Side-chain chemistry of a minibinder against an Hpt domain

A surface that mixes hydrocarbon with charge asks a binder to cover its nonpolar groups without leaving its polar ones unpaired. The site considered here, on the Hpt domain-containing protein of a Caldilineaceae bacterium, is such a surface: its helices display methionines and leucines among aspartates, glutamates and uncharged polar groups. All structures and outcomes below come from a structural model, and however plausible, they are predictions that no measurement has verified.

The target sequence is: MSKEDSDSMDKVSTDLVDAPVIDRETVDMLREMDMIADDGNLLLELVDDFLSHSAQLIEEIILYLTKQNLPELASKAHSLKGASLNIGALALFTVCDEIEVTARRHQRIDTEIQLPLLNHAYTRTTETLIEIRKRAQQGEDIDDLLG

The starting minibinder, of 68 residues, is: SSFSSSFILSQLIRELIEKAKGNPESLEKLLDLVEKFKKRQKKIYSRFDDFFSRKKEEEEELLALLLQ

Modelled complex:
């Protein structure tokens, strides 16, 4: 049974998608690849790559969102979306995808809605990845960080 | 100009595959898992792309149908 199709136009996609901060299936597969290859470092290298590159991307996305520079916004949202997919950051992936799609359609982006959503998803993602990295480097269980 | 995250994932996976080539059983398991991982990524992309494309398409089609 589908929800009533948005007769309330304000109840948008976030009610329809309950994406985890970090996707369990994605991370479990990365960890399994590392185990099969014996001393593989795929998970930690992807986490490091994300943390290393996302800080500038988020600043650029915020800038272009605020200025409504739609072509650059779409490009940078696409980049962060791809990086998010690699590590299973689905909550952030979802926000970036909505921003990218809206910007490519040349539609008004509601900055007062999208900016807090972006910041929240990004902050939760980076905090979770930092903890994953710390625990993985110390041989500690990360299961409760995955969704 | 927008491929760095896609290329690093592919590069790292290829390095794991090269590492596993010395053990046929590990190689077979790794290749199977890489395929499952790519299917997960495609499922995520398709689900969200289809969701937002259908929402975009619904919005455009709804506007077109309602405003014909």
């Amino acid at each position: 049974m589908s929800k009533e199709d948005s007769d309330s136009m304000d109840k948008v996609s976030t009610d329809l998608v309950d994406a985890p901060v970090i996707d369990r299936e994605t991370v479990d597969m990365l960890r399994e690849m590392d185990m099969i290859a014996d001393d593989g470092n795929l998970l930690l290298e992807l986490v490091d790559d994300f943390l290393s590159h996302s800080a500038q991307l988020i600043e650029e996305i915020i800038l272009y969102l605020t200025k409504q520079n739609l072509p650059e916004l779409a490009s940078k949202a696409h980049s962060l979306k791809g990086a998010s997919l690699n590590i299973g950051a689905l909550a952030l992936f979802t926000v970036c995808d909505e921003i990218e799609v809206t910007a490519r359609r040349h539609q008004r982006i509601d900055t007062e809605i999208q900016l807090p959503l972006l910041n929240h998803a990004y902050t939760r993602t980076t905090e979770t990845l930092i903890e994953i990295r710390k625990r993985a480097q110390q041989g500690e269980d990360i299961d409760d960080l995955l969704g | 100009s927008s491929f760095s995250s896609s290329f690093i994932l592919s590069q790292l996976i290829r390095e794991l595959i090269e590492k596993a080539k010395g053990n046929p059983e590990s190689l077979e398991k790794l290749l199977d898992l890489v395929e499952k991982f790519k299917k997960r990524q495609k499922k995520i992309y398709s689900r969200f792309d289809d969701f937002f494309s259908r929402k975009k398409e619904e919005e455009e089609e709804l506007l077109a149908l309602l405003l014909q």

The binder initially meets the target with two helices. On the first, Leu9, Leu12 and Leu16 cover a patch that includes target Leu42 and Leu46. On the second, Leu33 and Phe37 lie against target Met29 and Met33, while Ile44, Tyr45 and Phe48 gather around target Phe93. Each round alters the working design, meaning the best so far, and only a round that improves on it is carried forward.

In round 1, incorporating Val34→Met and Gln41→Glu is predicted to reduce affinity sharply. Met34 only grazes target Met33, against which the valine rests, and the binder shifts. Glu41 stays beside target Leu85, where a charge may be costly to bury, although the two changes cannot be separated.

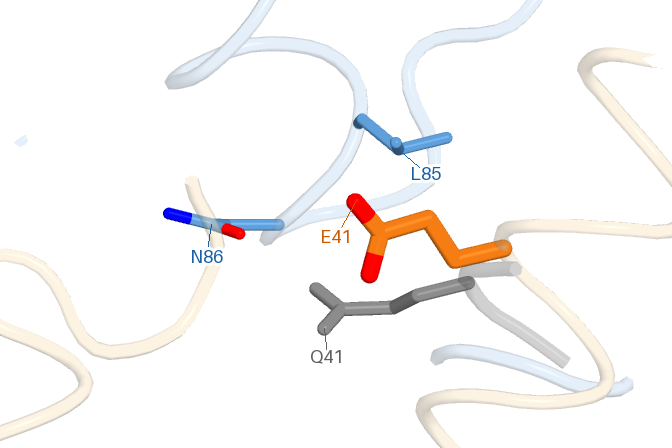
Gln41→Glu near target Leu85 and Asn86, with the old side chain in gray, the new in orange and target residues in blue. In every panel, a dashed line is a polar contact in that particular model; a bond that most other predictions lack is treated as absent in the text.

Round 2 tries Gln41→Leu alone, and its computed effect on binding is essentially nil. Leucine meets target Leu85 as glutamine does, suggesting that a neutral side chain of similar size can serve here. Gln41 remains.

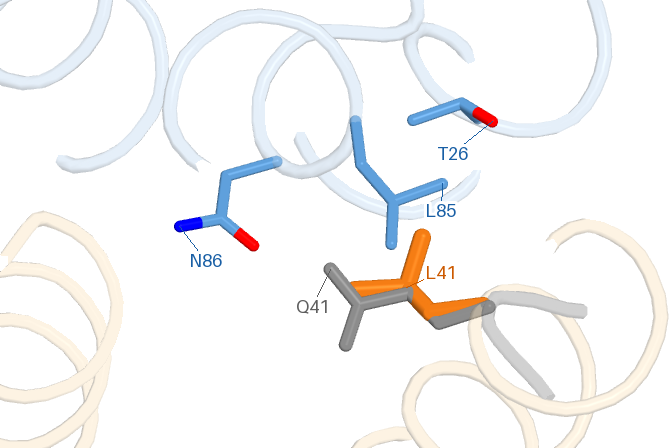
Gln41→Leu with target Thr26, Leu85 and Asn86.

The Phe3→Glu change of round 3 leaves predicted affinity about where it was. In this design neither side chain makes a lasting contact from its loop, which may explain why so different a chemistry is tolerated. Binder Ser2 gains a backbone hydrogen bond to target Ser79, without evident benefit.

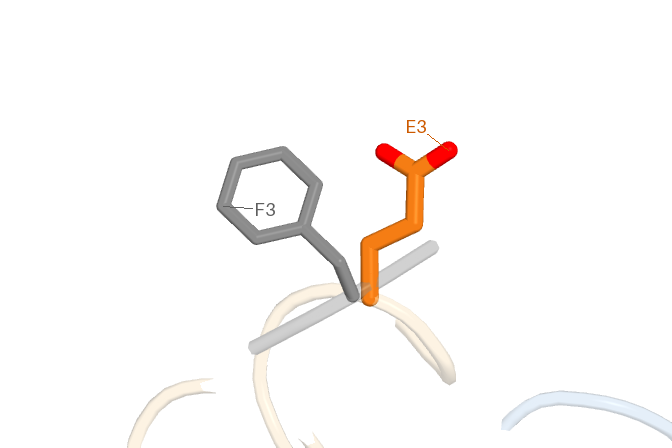
Phe3→Glu, with no target residue close enough to draw.

Consider Ser2→Thr with Ile13→Lys, in round 4. Relative to the working design, modelled affinity is lowered. Thr2 turns a faint contact into packing against target His78 and Gly82 and a hydrogen bond to the His78 backbone. Lys13, however, gives up isoleucine's light touch on target Leu42, and a charge near that nonpolar patch may outweigh the gain.

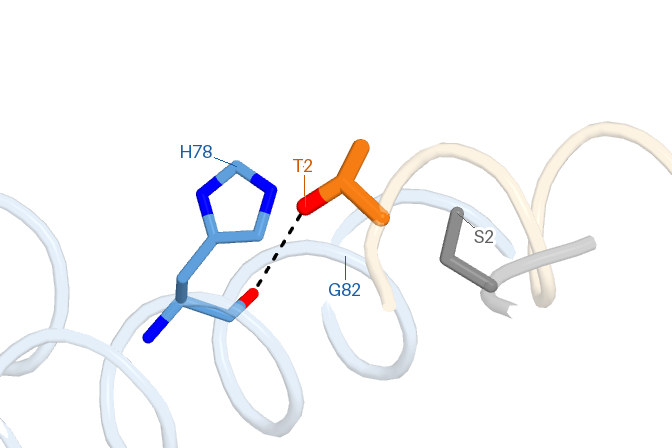
Ser2→Thr with target His78 and Gly82, the old binder superimposed on the new pose.

Incorporating Phe37→Trp and Phe51→Leu in round 5 is expected to weaken binding greatly. Phe37 reaches target Thr26, Met29, Leu30 and Met33, whereas tryptophan keeps only the methionines, perhaps because its larger ring fits less well. Leu51 also loses phenylalanine's contact with target Leu16, so either change could be responsible.

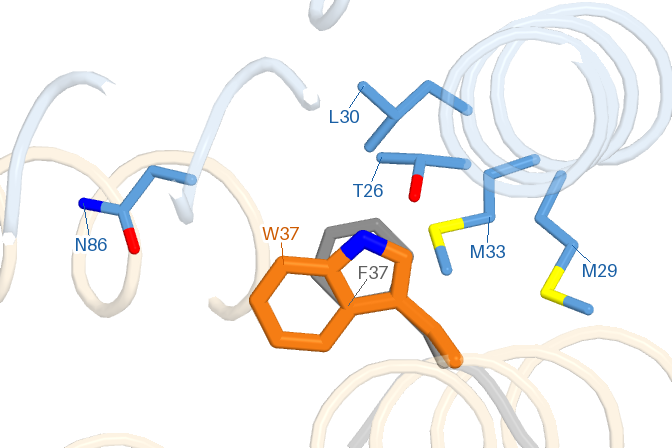
Phe37→Trp with target Thr26, Met29, Leu30, Met33 and Asn86.

For Lys56→Arg, in round 6, the predicted effect on binding is neutral. Arginine adds packing against target Arg105 but, like lysine, places a positive charge beside it. Any repulsion presumably persists, and the lysine is kept.

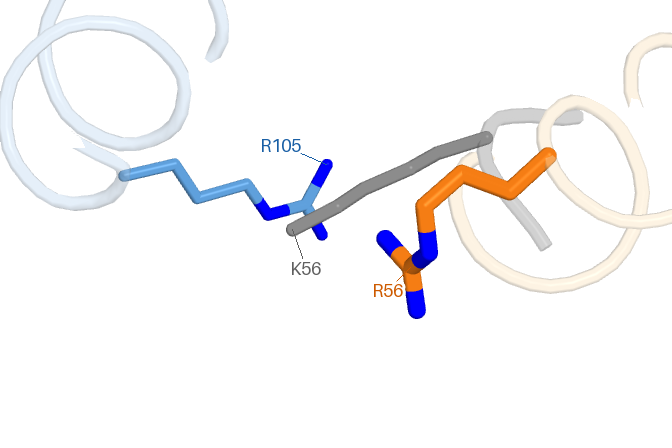
Lys56→Arg with target Arg105, the old binder superimposed on the new pose.

The Glu59→Asp change of round 7 largely spares modelled affinity. Neither acid has a stable partner on the target, and shortening the side chain preserves its charge. The starting sequence is still the working design.

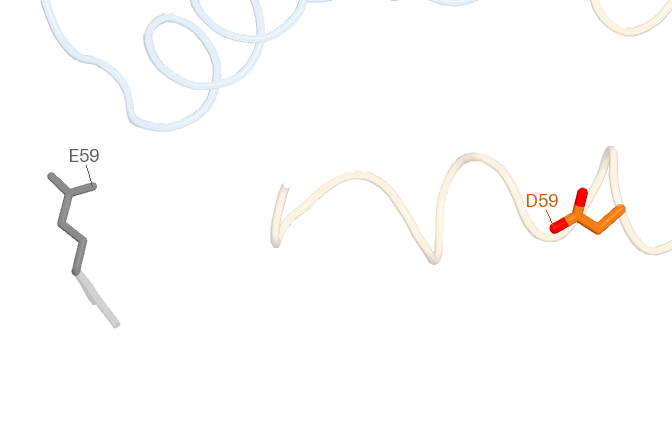
Glu59→Asp, the old binder superimposed on the new pose, with no target residue near enough to draw.

Round 8 considers Ser6→Asn. Against the working design, predicted affinity is raised. Serine scarcely reaches target Asn86, but the longer asparagine forms a hydrogen bond with it, as suits amides that can both donate and accept. Binder Ser5 also gains a hydrogen bond to Asn86, and binder Phe3 settles against target His53, suggesting that this whole end is better seated. Asn6 is carried forward.

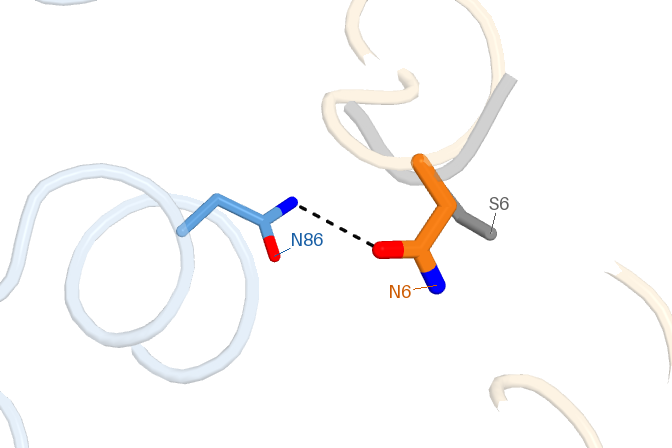
Ser6→Asn with target Asn86.

Incorporating Ile13→Leu and Arg40→Tyr in round 9 is not expected to alter affinity appreciably. Position 13 remains in marginal contact. Tyr40 replaces arginine's salt bridges to target Asp23 and Glu25 with a hydrogen bond to Asp23 and added packing against target Thr26. Binder Ser5 and Asn6 lose hydrogen bonds to target Asn86, so gains and losses may cancel. Neither change is kept.

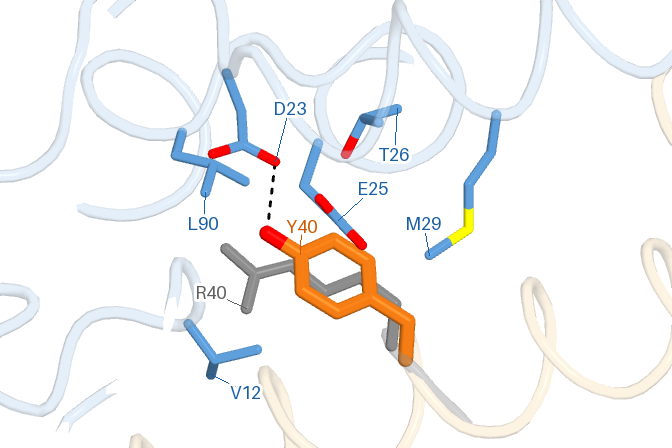
Arg40→Tyr with target Val12, Asp23, Glu25, Thr26, Met29 and Leu90.

Round 10 pairs Phe3→Val with Glu59→Gln, and the computed effect on binding is unfavorable. Phe3 now lies against target Asp49 and His53, and valine reaches neither. The binder moves, and its Ser5 and Asn6 lose hydrogen bonds to target Asn86. Since position 59 stays out of contact, the missing ring is the likelier cause: dispensable in round 3, it seems to matter once Asn6 is present.

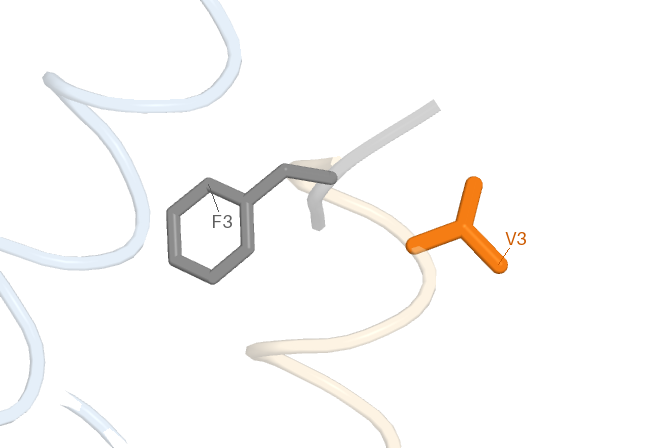
Phe3→Val, the old binder superimposed on the new pose, with no target residue near enough to draw.

The Lys36→Gln and Phe48→Tyr changes of round 11 make little difference to predicted affinity. Gln36 presses more closely on target Met29, while binder Arg40 leaves it. Tyr48 keeps target Phe93 and Thr94 but loses target Leu16, so the conserved ring appears to do much the same job. The working design stands.

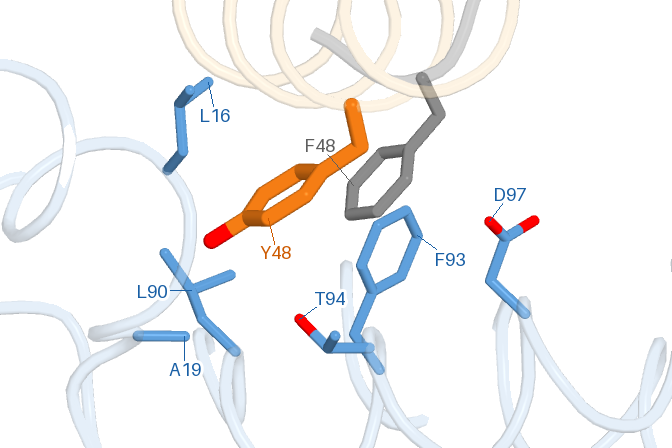
Phe48→Tyr with target Leu16, Ala19, Leu90, Phe93, Thr94 and Asp97.

Take Lys29→Asp with Glu59→Ile, in round 12. Modelled affinity falls far below that of the working design. Asp29 makes fuller contact with target Ile36 than lysine does, and position 59 remains unengaged, so the contacts do not explain the result. One possibility is that a negative charge is unwelcome near the target segment bearing Glu32, Asp34 and Asp39.

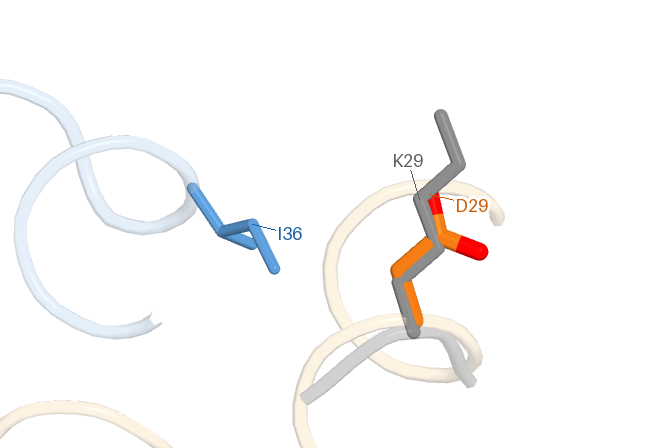
Lys29→Asp with target Ile36.

Incorporating Gln41→Ala in round 13 is predicted to reduce affinity. In the working design, glutamine both rests against target Leu85 and hydrogen-bonds to target Asn86. Alanine loses the bond and hardly reaches Leu85. Together with the earlier tolerance of leucine, this suggests that the position needs enough length to fill the space.

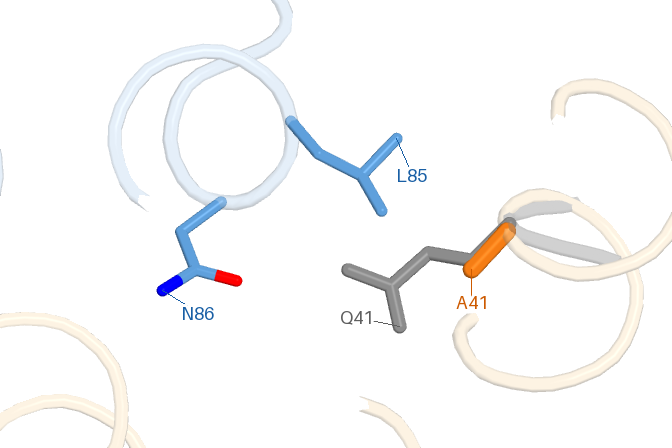
Gln41→Ala with target Leu85 and Asn86.

For Ser26→Val, in round 14, the modelled effect on binding is adverse. Valine sits against target Ile36, which serine only brushes, so contacts alone offer no explanation. A β-branched residue may suit this part of the binder's helix poorly.

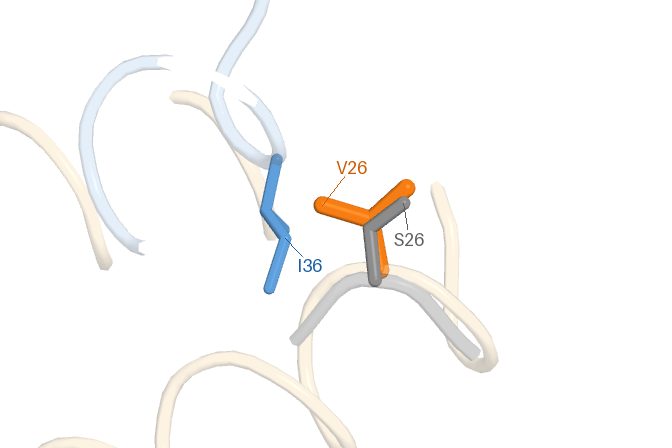
Ser26→Val with target Ile36.

The Leu12→Val and Glu59→Phe changes of round 15 compromise predicted affinity. The shorter Val12 retains target Leu42 and Glu45 but no longer reaches target Leu46. Phe59 finds target Leu16 and Thr94, where glutamate has no partner, and the binder repositions. The new aromatic contacts apparently fail to offset the disturbance, though neither change is tested alone.

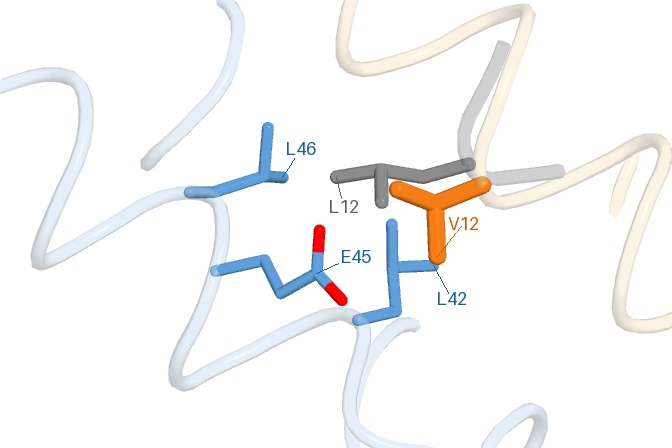
Leu12→Val with target Leu42, Glu45 and Leu46.

Consider Phe37→Met with Ile44→Leu, in round 16. Compared with the working design, computed affinity is lowered. Methionine touches the same target residues as phenylalanine, while Leu44 keeps target Leu85 and Leu90 but loses target Phe93. The binder shifts, and its Phe3 leaves target His53. Ring rigidity at position 37, branching at position 44, or both may matter beyond simple hydrophobicity.

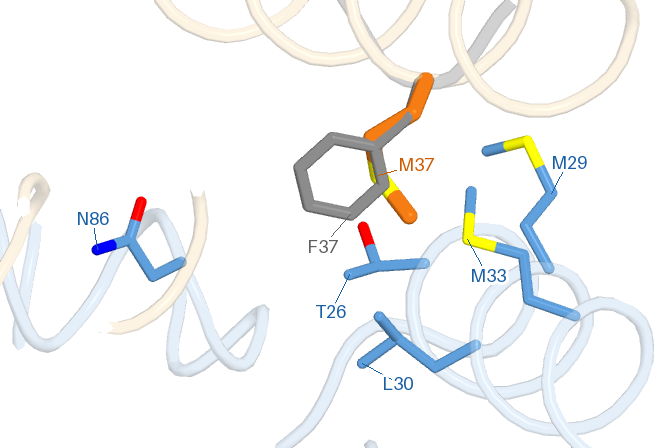
Phe37→Met with target Thr26, Met29, Leu30, Met33 and Asn86.

Incorporating Leu16→Asn and Arg40→His in round 17 is predicted to boost affinity. Binder Leu16 makes nonpolar contact with target Met33, Ala37 and Leu42; asparagine keeps Ala37 and hydrogen-bonds to target Asp34 and the Met33 backbone. His40 exchanges arginine's salt bridges for hydrogen bonds to target Asp23 and Thr26, while still lying against target Glu25 and Met29. Both plausibly supply well-placed partners for polar groups, but neither can be credited alone. Both are carried forward.

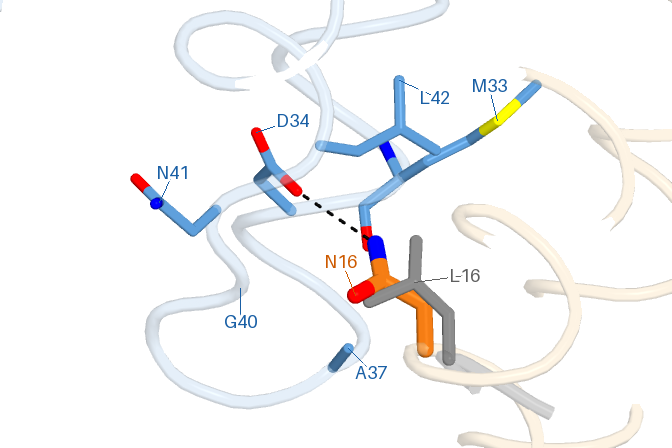
Leu16→Asn with target Met33, Asp34, Ala37, Gly40, Asn41 and Leu42.

Round 18 tries Lys42→Ile, whose predicted effect on binding is negligible. Neither residue engages the target consistently, so the added hydrophobic surface probably has nothing to cover. Lys42 remains.

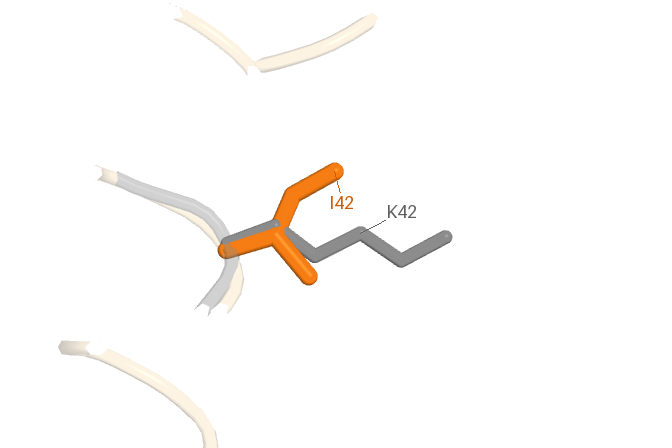
Lys42→Ile, with no target residue close enough to draw.

The best design overall is that of round 17, which carries Ser6→Asn, Leu16→Asn and Arg40→His. It is predicted to bind better than the starting design, and its interface is modelled with confidence.

Its sequence is: SSFSSNFILSQLIRENIEKAKGNPESLEKLLDLVEKFKKHQKKIYSRFDDFFSRKKEEEEELLALLLQ

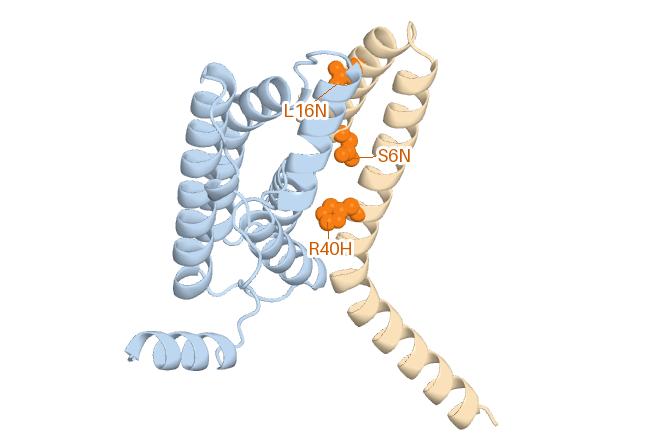
The final complex, with the target in pale blue, the binder in pale orange and the side chains from Ser6→Asn, Leu16→Asn and Arg40→His as orange spheres.

For this target, the predictions favor a closely fitted nonpolar core bordered by hydrogen-bonding side chains. Binder Leu9 and Leu12 cover target Leu46; binder Leu30, Leu33, Val34 and Phe37 surround target Met33; and binder Ile44, Tyr45 and Phe48 meet target Phe93. Around that core, the models favor Asn6 and Gln41 facing target Asn86, with Phe3 against target His53, and the combination of Asn16 near target Asp34 with His40 near target Asp23 and Thr26. Position 48 appears to accept either phenylalanine or tyrosine.

The predictions argue against alanine at binder position 41 and valine at position 26. With less certainty, because the changes come in pairs, they also disfavor valine at positions 3 and 12, reshaping positions 34, 37 and 44, lysine at position 13, and acids at positions 29 and 41. Extra hydrophobic contact is not reliably rewarded. What the models favor is keeping the shape of the core while giving the target's neighboring polar groups partners of suitable reach.